The target is a tetratricopeptide repeat protein from Polyangium.

Target sequence: MRANLGVREERTVHRPEGELDPIEGLIYRARKLRRRGDTRGAIVLLRQACSQDEWRARTFTLLGALLSEVGRHDEAAVALAHARWLRQRAGEGPRAEVTARLLEAELRSC

Starting nanobody binder, numbered sequentially: QVQLVESGGGLVQAEGSLRLSCLVSGDSFNAPIHGWYRQAPGKQREFVARIFFYGFTDYADSVRGRFTISKDNSKKTLYLQMGSLQPEDTAVYYCRLSDRGSYWGQGTQVTVSS

Here is the predicted structure of the unmutated complex.
């Protein structure tokens, strides 16, 4: 059976299921800004996401990655250190180890 | 119960400096995250600075290089040293402790005149 995609379906920006989660909404918007080249705006939104829930390691990992991409390695290290600590507290050993390696790379780039 | 009392706000000319203090009473000064937030008229409260229990500090882009967060465990006091102040720094500044939940102070007004 062939899906017949209407104009609205083809041109509608699909919002993720995370619209009921304000943090995932901010992450989604930050990614859109980054794709348009507005990296400064994306960093602002990711910091807002981190501020709304300082206990979600994913937001700090994403912030760290973006800061690293723009060469702000000292700030990236701060975000990744917090993400590693959160993952250690949550018993997520493999993720904490990956985060530790990313942190070490940032500290070498300072 | 935890109470947070900010002080040190006031009126200052552009390029001036202020030091805000947040005295913490009760048992929660050892919360893992201490921070400062601010709210300008008609705007949402925004992050300014935080210090993690392991010593790292983090700052909003708009204040990085101008503001310094610190704490004195013996006085149970969190500080925000604000330098090179500009009119856009005008806001009510709030102290925050985060330990899964959040404790907020009542705020101190900072007004920067041109």
């Amino acid at each position: 059976m062939r899906a017949n995609l209407g104009v609205r379906e083809e041109r509608t920006v699909h919002r993720p299921e995370g619209e009921l989660d304000p943090i995932e909404g901010l992450i989604y918007r930050a990614r859109k800004l980054r794709r348009r080249g507005d990296t400064r705006g994306a960093i602002v939104l990711l910091r807002q996401a981190c501020s709304q829930d300082e206990w979600r390691a994913r937001t700090f990992t994403l912030l760290g990655a973006l800061l690293s991409e723009v060469g702000r390695h000292d700030e990236a290290a701060v975000a990744l250190a917090h993400a590693r600590w959160l993952r250690q507290r949550a018993g997520e050993g493999p993720r904490a180890e990956v985060t530790a390696r990313l942190l070490e790379a940032e500290l070498r780039s300072c | 119960q935890v109470q947070l009392v900010e002080s040190g706000g006031g009126l200052v000319q552009a390029e001036g400096s202020l030091r805000l203090s947040c005295l913490v009473s009760g048992d929660s000064f050892n919360a893992p995250i201490h921070g400062w937030y601010r709210q300008a008229p008609g705007k949402q409260r925004e992050f300014v600075a935080r210090i993690f229990f392991y010593g790292f500090t983090d700052y909003a882009d708009s204040v990085r290089g101008r503001f310094t967060i610190s704490k004195d465990n013996s006085k149970k006091t969190l500080y925000l040293q604000m330098g090179s102040l500009q009119p856009e720094d005008t806001a009510v500044y709030y102290c925050r402790l985060s330990d899964r939940g959040s404790y907020w102070g009542q705020g101190t007004q900072v007004t920067v005149s041109s």

All structures and effects described here are computed, not measured, and real binding may differ.

Problem: What would you expect if p.Thr57Val + p.Ser98Tyr were applied to the binder?

Solution: Expect much weaker binding, so the starting design remains the parent sequence. In CDR2, Thr57 only grazes target Val78, while Ser98 in CDR3 hydrogen-bonds to target Glu54 and Trp55. The variant cannot be placed reliably. Tyrosine may be too large for serine's role, but either substitution could be responsible.

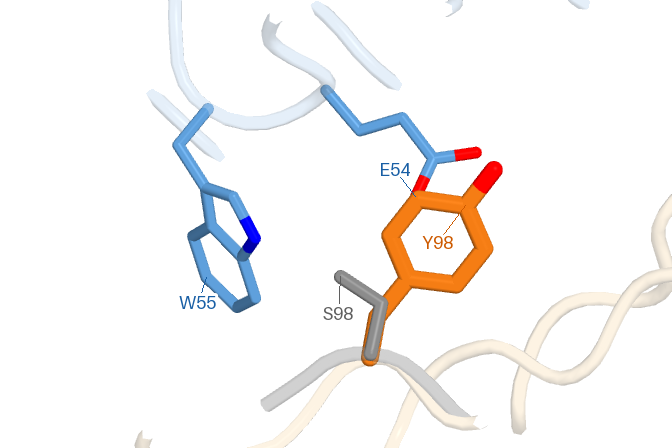
p.Ser98Tyr overlaid on the parent pose, with the old side chain gray, the new one orange, and target Glu54 and Trp55 blue. Only one of the repeated predictions is pictured each time, with dashes for its possible hydrogen bonds; some don't hold up in repeat predictions, and the text doesn't count them.

Problem: Gain, loss or no change from p.Phe56His?

Solution: A predicted loss. Phe56 in CDR2 rests against target Val78 and Ala81, and with histidine the model finds no convincing arrangement. A polar ring probably suits this greasy patch poorly.

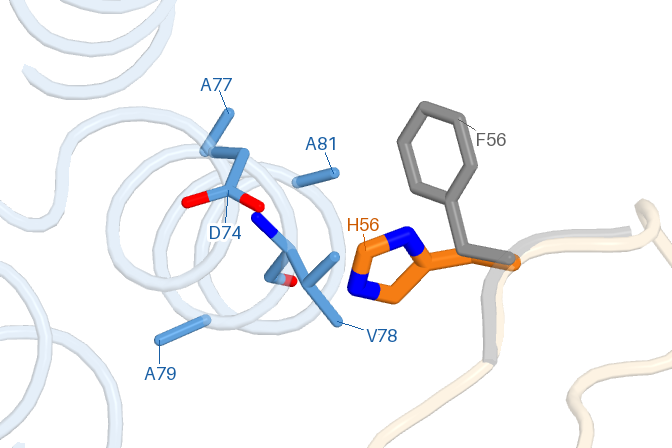
p.Phe56His overlaid on the parent pose near target Val78 and Ala81.

Problem: Would you expect p.Asp58Trp to help the binder engage the target?

Solution: No, it should hinder engagement. Asp58 in CDR2 forms a salt bridge with target Arg47 and touches Val78. Tryptophan removes the charge and adds bulk, either of which might explain why the docking becomes uncertain.

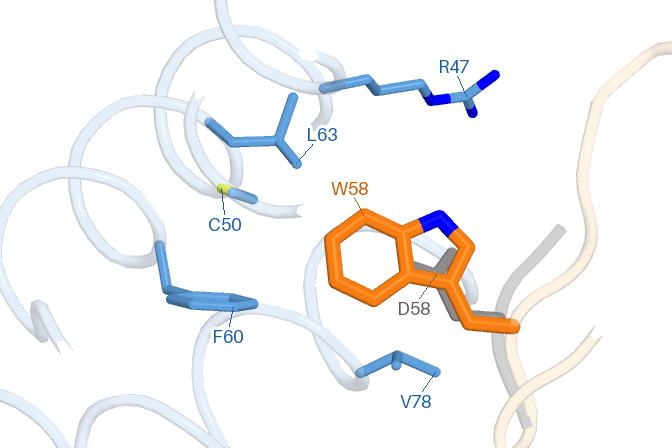
p.Asp58Trp with target Arg47 and Val78.

Problem: What should happen with p.Phe53Pro?

Solution: Expect stronger binding, and this design becomes the parent sequence. Proline keeps phenylalanine's contact with target Trp85, while the binder's neighboring Phe52 now reaches target Phe60. Proline's restricted backbone may hold CDR2 in a helpful shape.

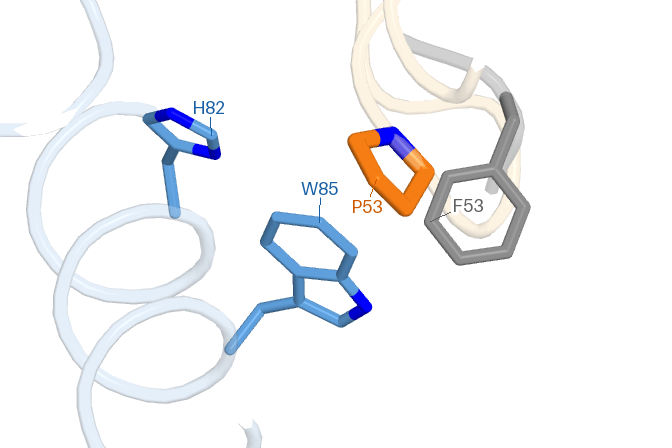
p.Phe53Pro with target His82 and Trp85.

Problem: Gain, loss or no change from p.Pro53Lys + p.Arg96Asn?

Solution: A large predicted loss, with no dependable model of the complex. Lysine replaces the proline lying against target Trp85, and asparagine cannot make the salt bridge from CDR3's Arg96 to target Glu54. Both are plausible costs, and this design cannot separate them.

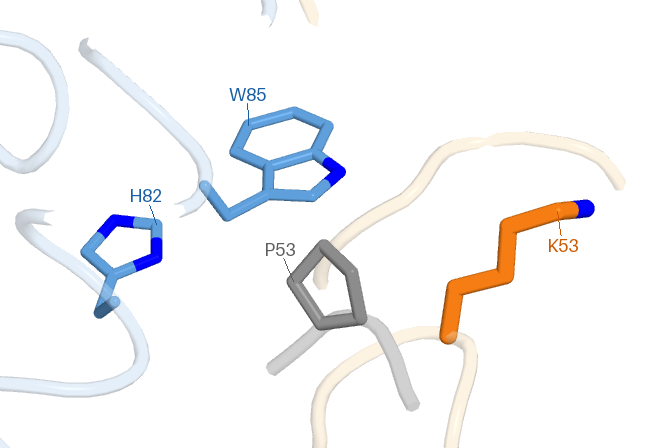
p.Pro53Lys overlaid on the parent pose near target His82 and Trp85.

Problem: Would you expect p.Phe52Tyr to improve engagement?

Solution: No, predicted engagement is about the same, so Phe52 stays. Either ring at this CDR2 position meets target Phe60, Val78 and His82. The added hydroxyl appears to fit without contributing anything.

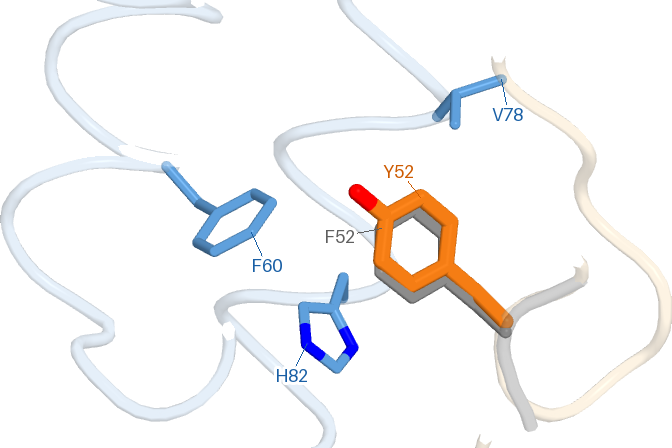
p.Phe52Tyr with target Phe60, Val78 and His82.

Problem: What would you expect from p.Phe52Val?

Solution: Expect roughly unchanged binding, and again Phe52 stays. Valine retains target His82 but falls short of Phe60 and Val78. New hydrogen bonds may compensate: the binder's Tyr37 bonds to target Glu54 and the Ser51 backbone, and its Ser98 to Glu54.

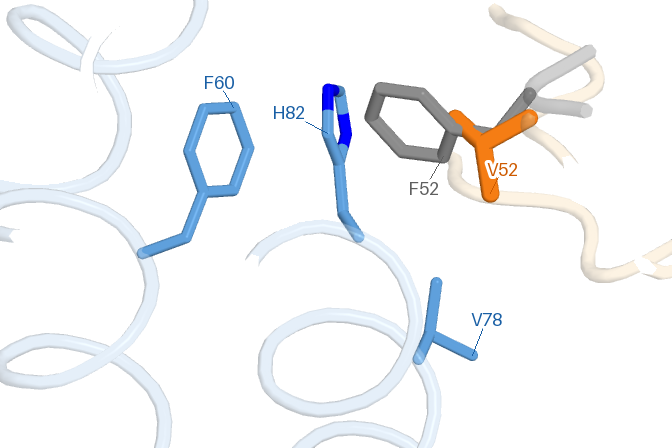
p.Phe52Val with target Phe60, Val78 and His82.

Problem: Gain, loss or no change from p.Arg50Gln?

Solution: A loss is predicted. Arg50 in CDR2 lies along target Glu54 and forms a salt bridge with it. The shorter, neutral glutamine hardly reaches that residue, suggesting that length and positive charge matter here.

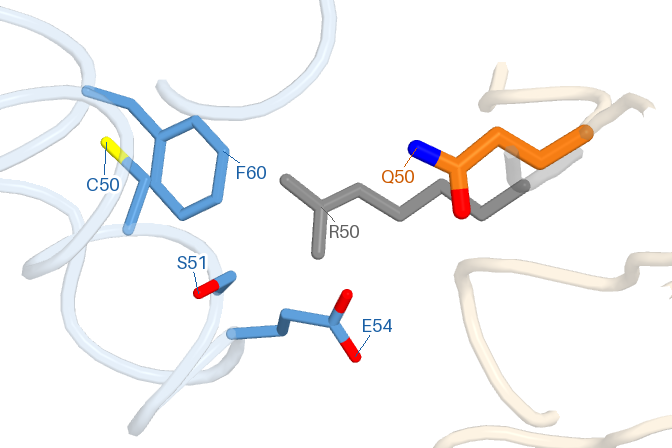
p.Arg50Gln with target Ser51 and Glu54.

Problem: Would you expect p.Pro32Leu to help?

Solution: No, it should hinder engagement severely. Pro32 in CDR1 sits against target Trp55 and Trp85, whereas leucine holds no lasting contact. The binder's Phe52 also loses target Phe60, although Tyr54 gains Ala81 and Ser98 bonds to Glu54. The larger side chain may be hard to accommodate beside the tryptophans.

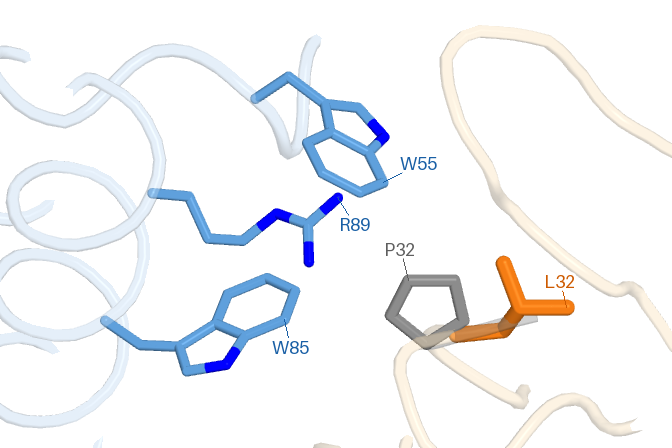
p.Pro32Leu with target Trp55, Trp85 and Arg89.

Problem: What should happen with p.Asp99Gly?

Solution: Expect stronger binding, making this the new parent sequence. CDR3 gives up Asp99's salt bridge to target Arg89 and Arg100's contact with Trp55, which the glycine only brushes. The binder settles differently, adding hydrogen bonds from its Tyr37 to target Glu54, Arg50 to Ser51, and Arg96 to the Ser51 backbone. Glycine's flexibility may allow a fit worth more than the salt bridge.

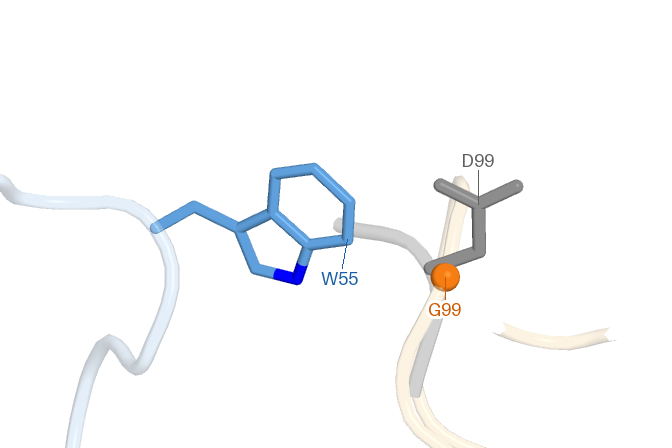
p.Asp99Gly near target Trp55, with the old binder overlaid on the new pose.

Problem: Gain, loss or no change from p.Phe56Leu?

Solution: A predicted gain, and leucine joins the parent sequence. It keeps target Val78 while letting go of Ala81. Together with the histidine result, this suggests that the site favors a nonpolar side chain but needs no ring. The contacts alone do not explain the improvement.

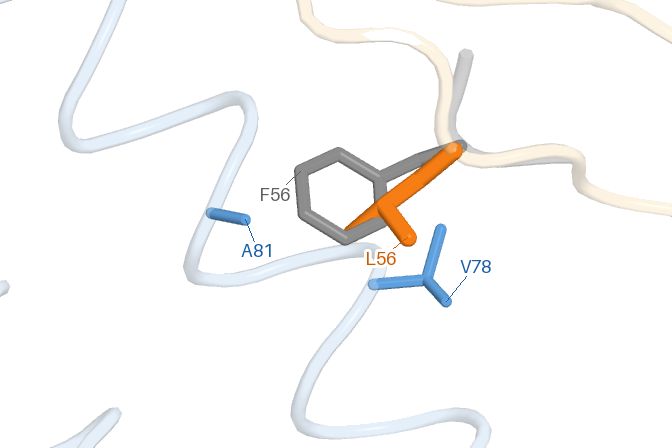
p.Phe56Leu with target Val78 and Ala81.

Problem: Would you expect p.Phe52Val to help the current parent sequence?

Solution: No, this time it should greatly hinder engagement. Valine again keeps only target His82, but now the binder moves, losing hydrogen bonds from its Arg96 to the target's Ser51 backbone and from its Gly99 backbone to Trp55. Binder Tyr54 gains one to target Gln88. Tolerance for valine apparently depends on the surrounding sequence, which now includes Gly99 and Leu56.

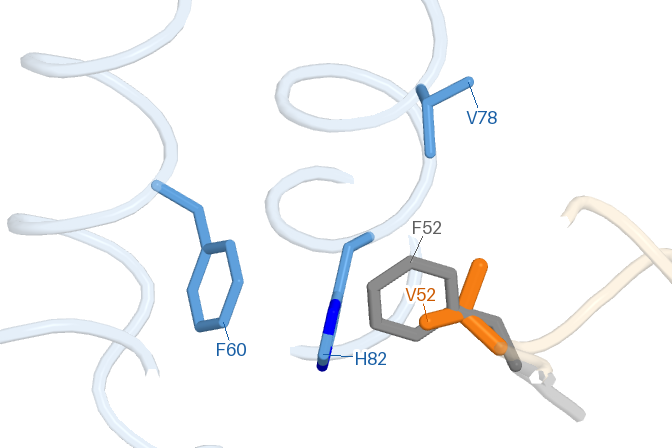
p.Phe52Val with target Phe60, Val78 and His82.

Problem: What would you expect from p.Asp58Ile + p.Gly99Met?

Solution: Expect far weaker binding, with no trustworthy placement on the target. Isoleucine cannot preserve the salt bridge to target Arg47, and methionine may disturb the CDR3 backbone where Gly99 bonds to target Trp55. Their separate effects are unknown.

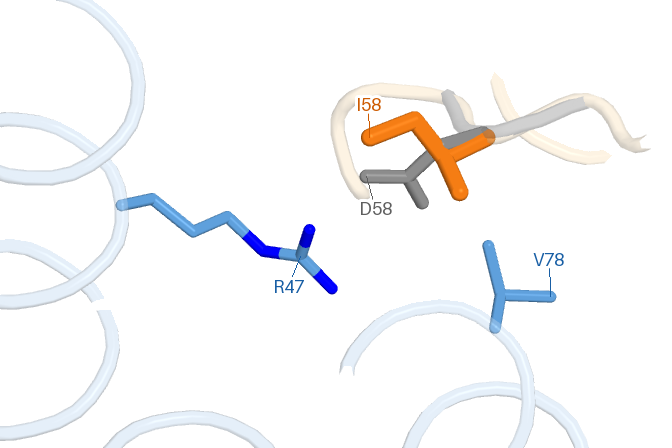
p.Asp58Ile overlaid on the parent pose near target Arg47 and Val78.

Problem: Gain, loss or no change from p.Asn30Ser + p.Pro32Gly?

Solution: A predicted gain, and both enter the parent sequence. CDR1 position 30 stays out of regular contact, and glycine gives up proline's hold on target Trp55 and Trp85. Binder Tyr54 gains a hydrogen bond to target His82, and the backbone bond to Trp55 passes from binder Gly99 to Ser98, while Phe52 loses target Val78. A more pliable CDR1 may let the other loops settle, though neither substitution can be credited alone.

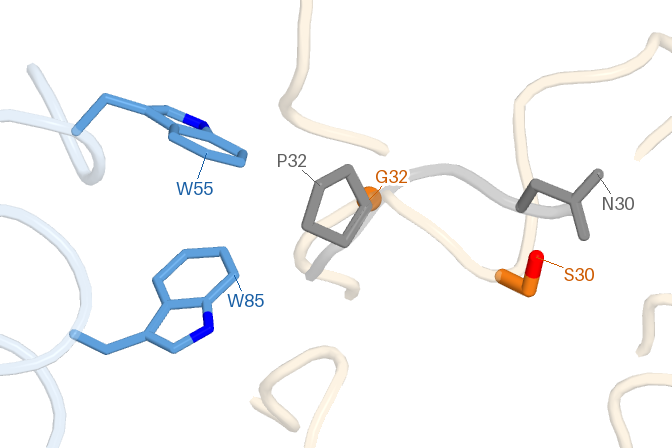
p.Asn30Ser + p.Pro32Gly with target Trp55 and Trp85.

Problem: Would you expect p.Pro53Tyr + p.Leu56Ile to improve engagement?

Solution: No, it should weaken engagement sharply. The new residues still meet target Trp85 and Val78, respectively, and binder Asp58 gains Val78. However, binder Tyr54 loses both its packing and its hydrogen bond with target His82, and Arg50 loses its bond to Ser51. Either substitution might reshape CDR2 at its neighbors' expense.

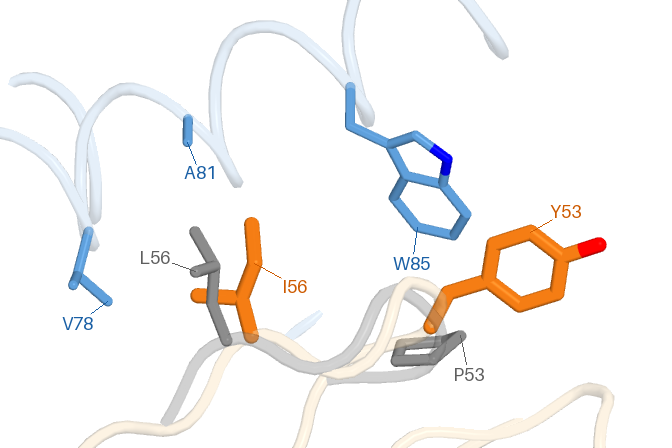
p.Pro53Tyr + p.Leu56Ile with target Val78, Ala81 and Trp85.

Problem: What should happen with p.Ala31Glu + p.Arg100Lys?

Solution: Expect little change in binding, so neither is kept. In CDR1, alanine and glutamate alike only skim target Trp55. In CDR3, neither arginine nor lysine engages the target consistently. Both positions appear peripheral.

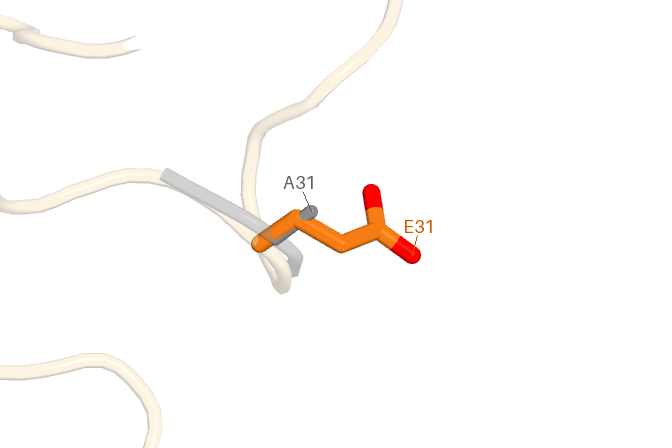
p.Ala31Glu, with no target residue close enough to draw.

Problem: Gain, loss or no change from p.Ser98Gly?

Solution: A large predicted loss. Ser98 hydrogen-bonds to target Glu54 and Trp55, and also reaches Trp55 through its backbone. With glycine, the binder's position becomes unclear. Removing the hydroxyl and loosening the loop beside Gly99 could both contribute.

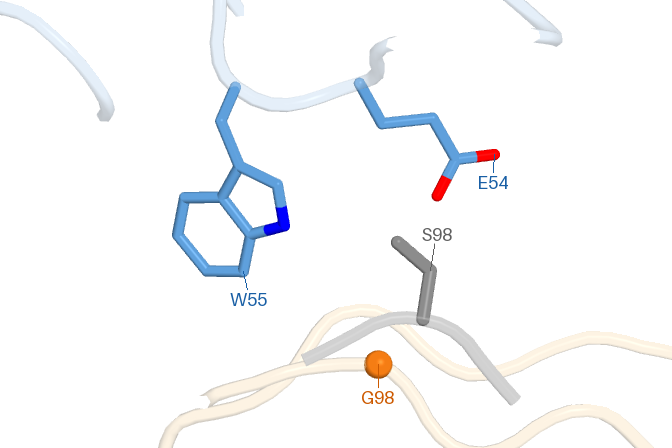
p.Ser98Gly with target Glu54 and Trp55.

The best design overall carries p.Asn30Ser + p.Pro32Gly + p.Phe53Pro + p.Phe56Leu + p.Asp99Gly. It is predicted to bind far better than the starting nanobody, with a confidently modelled interface.

Final sequence: QVQLVESGGGLVQAEGSLRLSCLVSGDSFSAGIHGWYRQAPGKQREFVARIFPYGLTDYADSVRGRFTISKDNSKKTLYLQMGSLQPEDTAVYYCRLSGRGSYWGQGTQVTVSS

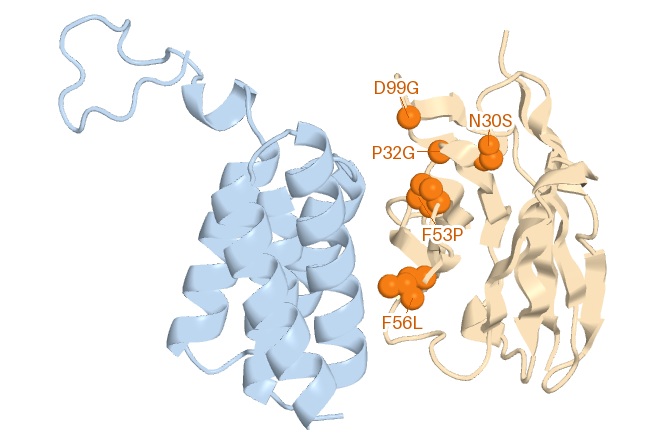
The final complex, with the target pale blue, the binder pale orange, and side chains that differ from the start as orange spheres.

The predictions favor a polar network around the target's Glu54–Trp55 loop and nearby Ser51. On the binder, that means positive Arg50 and small, hydrogen-bonding Ser98, supported by Arg96 and framework Tyr37. Binder Asp58 supplies a negative partner for target Arg47. Framework Asp61 pairs with target Arg47 and Arg72, and Arg64 with Glu75, though both also sit near like charges and neither was varied.

Against the target's helices, the predictions favor an aromatic ring at binder position 52 for Phe60 and His82, proline at 53 for Trp85, and nonpolar leucine at 56 for Val78. The binder's untested Tyr54 meets target His82 and Trp85, and its untested Ile33 meets Glu54, Trp55 and His82. Glycine is favored at 99, and at 32 when accompanied by Ser30. They argue against leucine at 32, histidine at 56, tryptophan at 58, removing the charge at 50 or the hydroxyl at 98, and shrinking residue 52 in the final loop arrangement.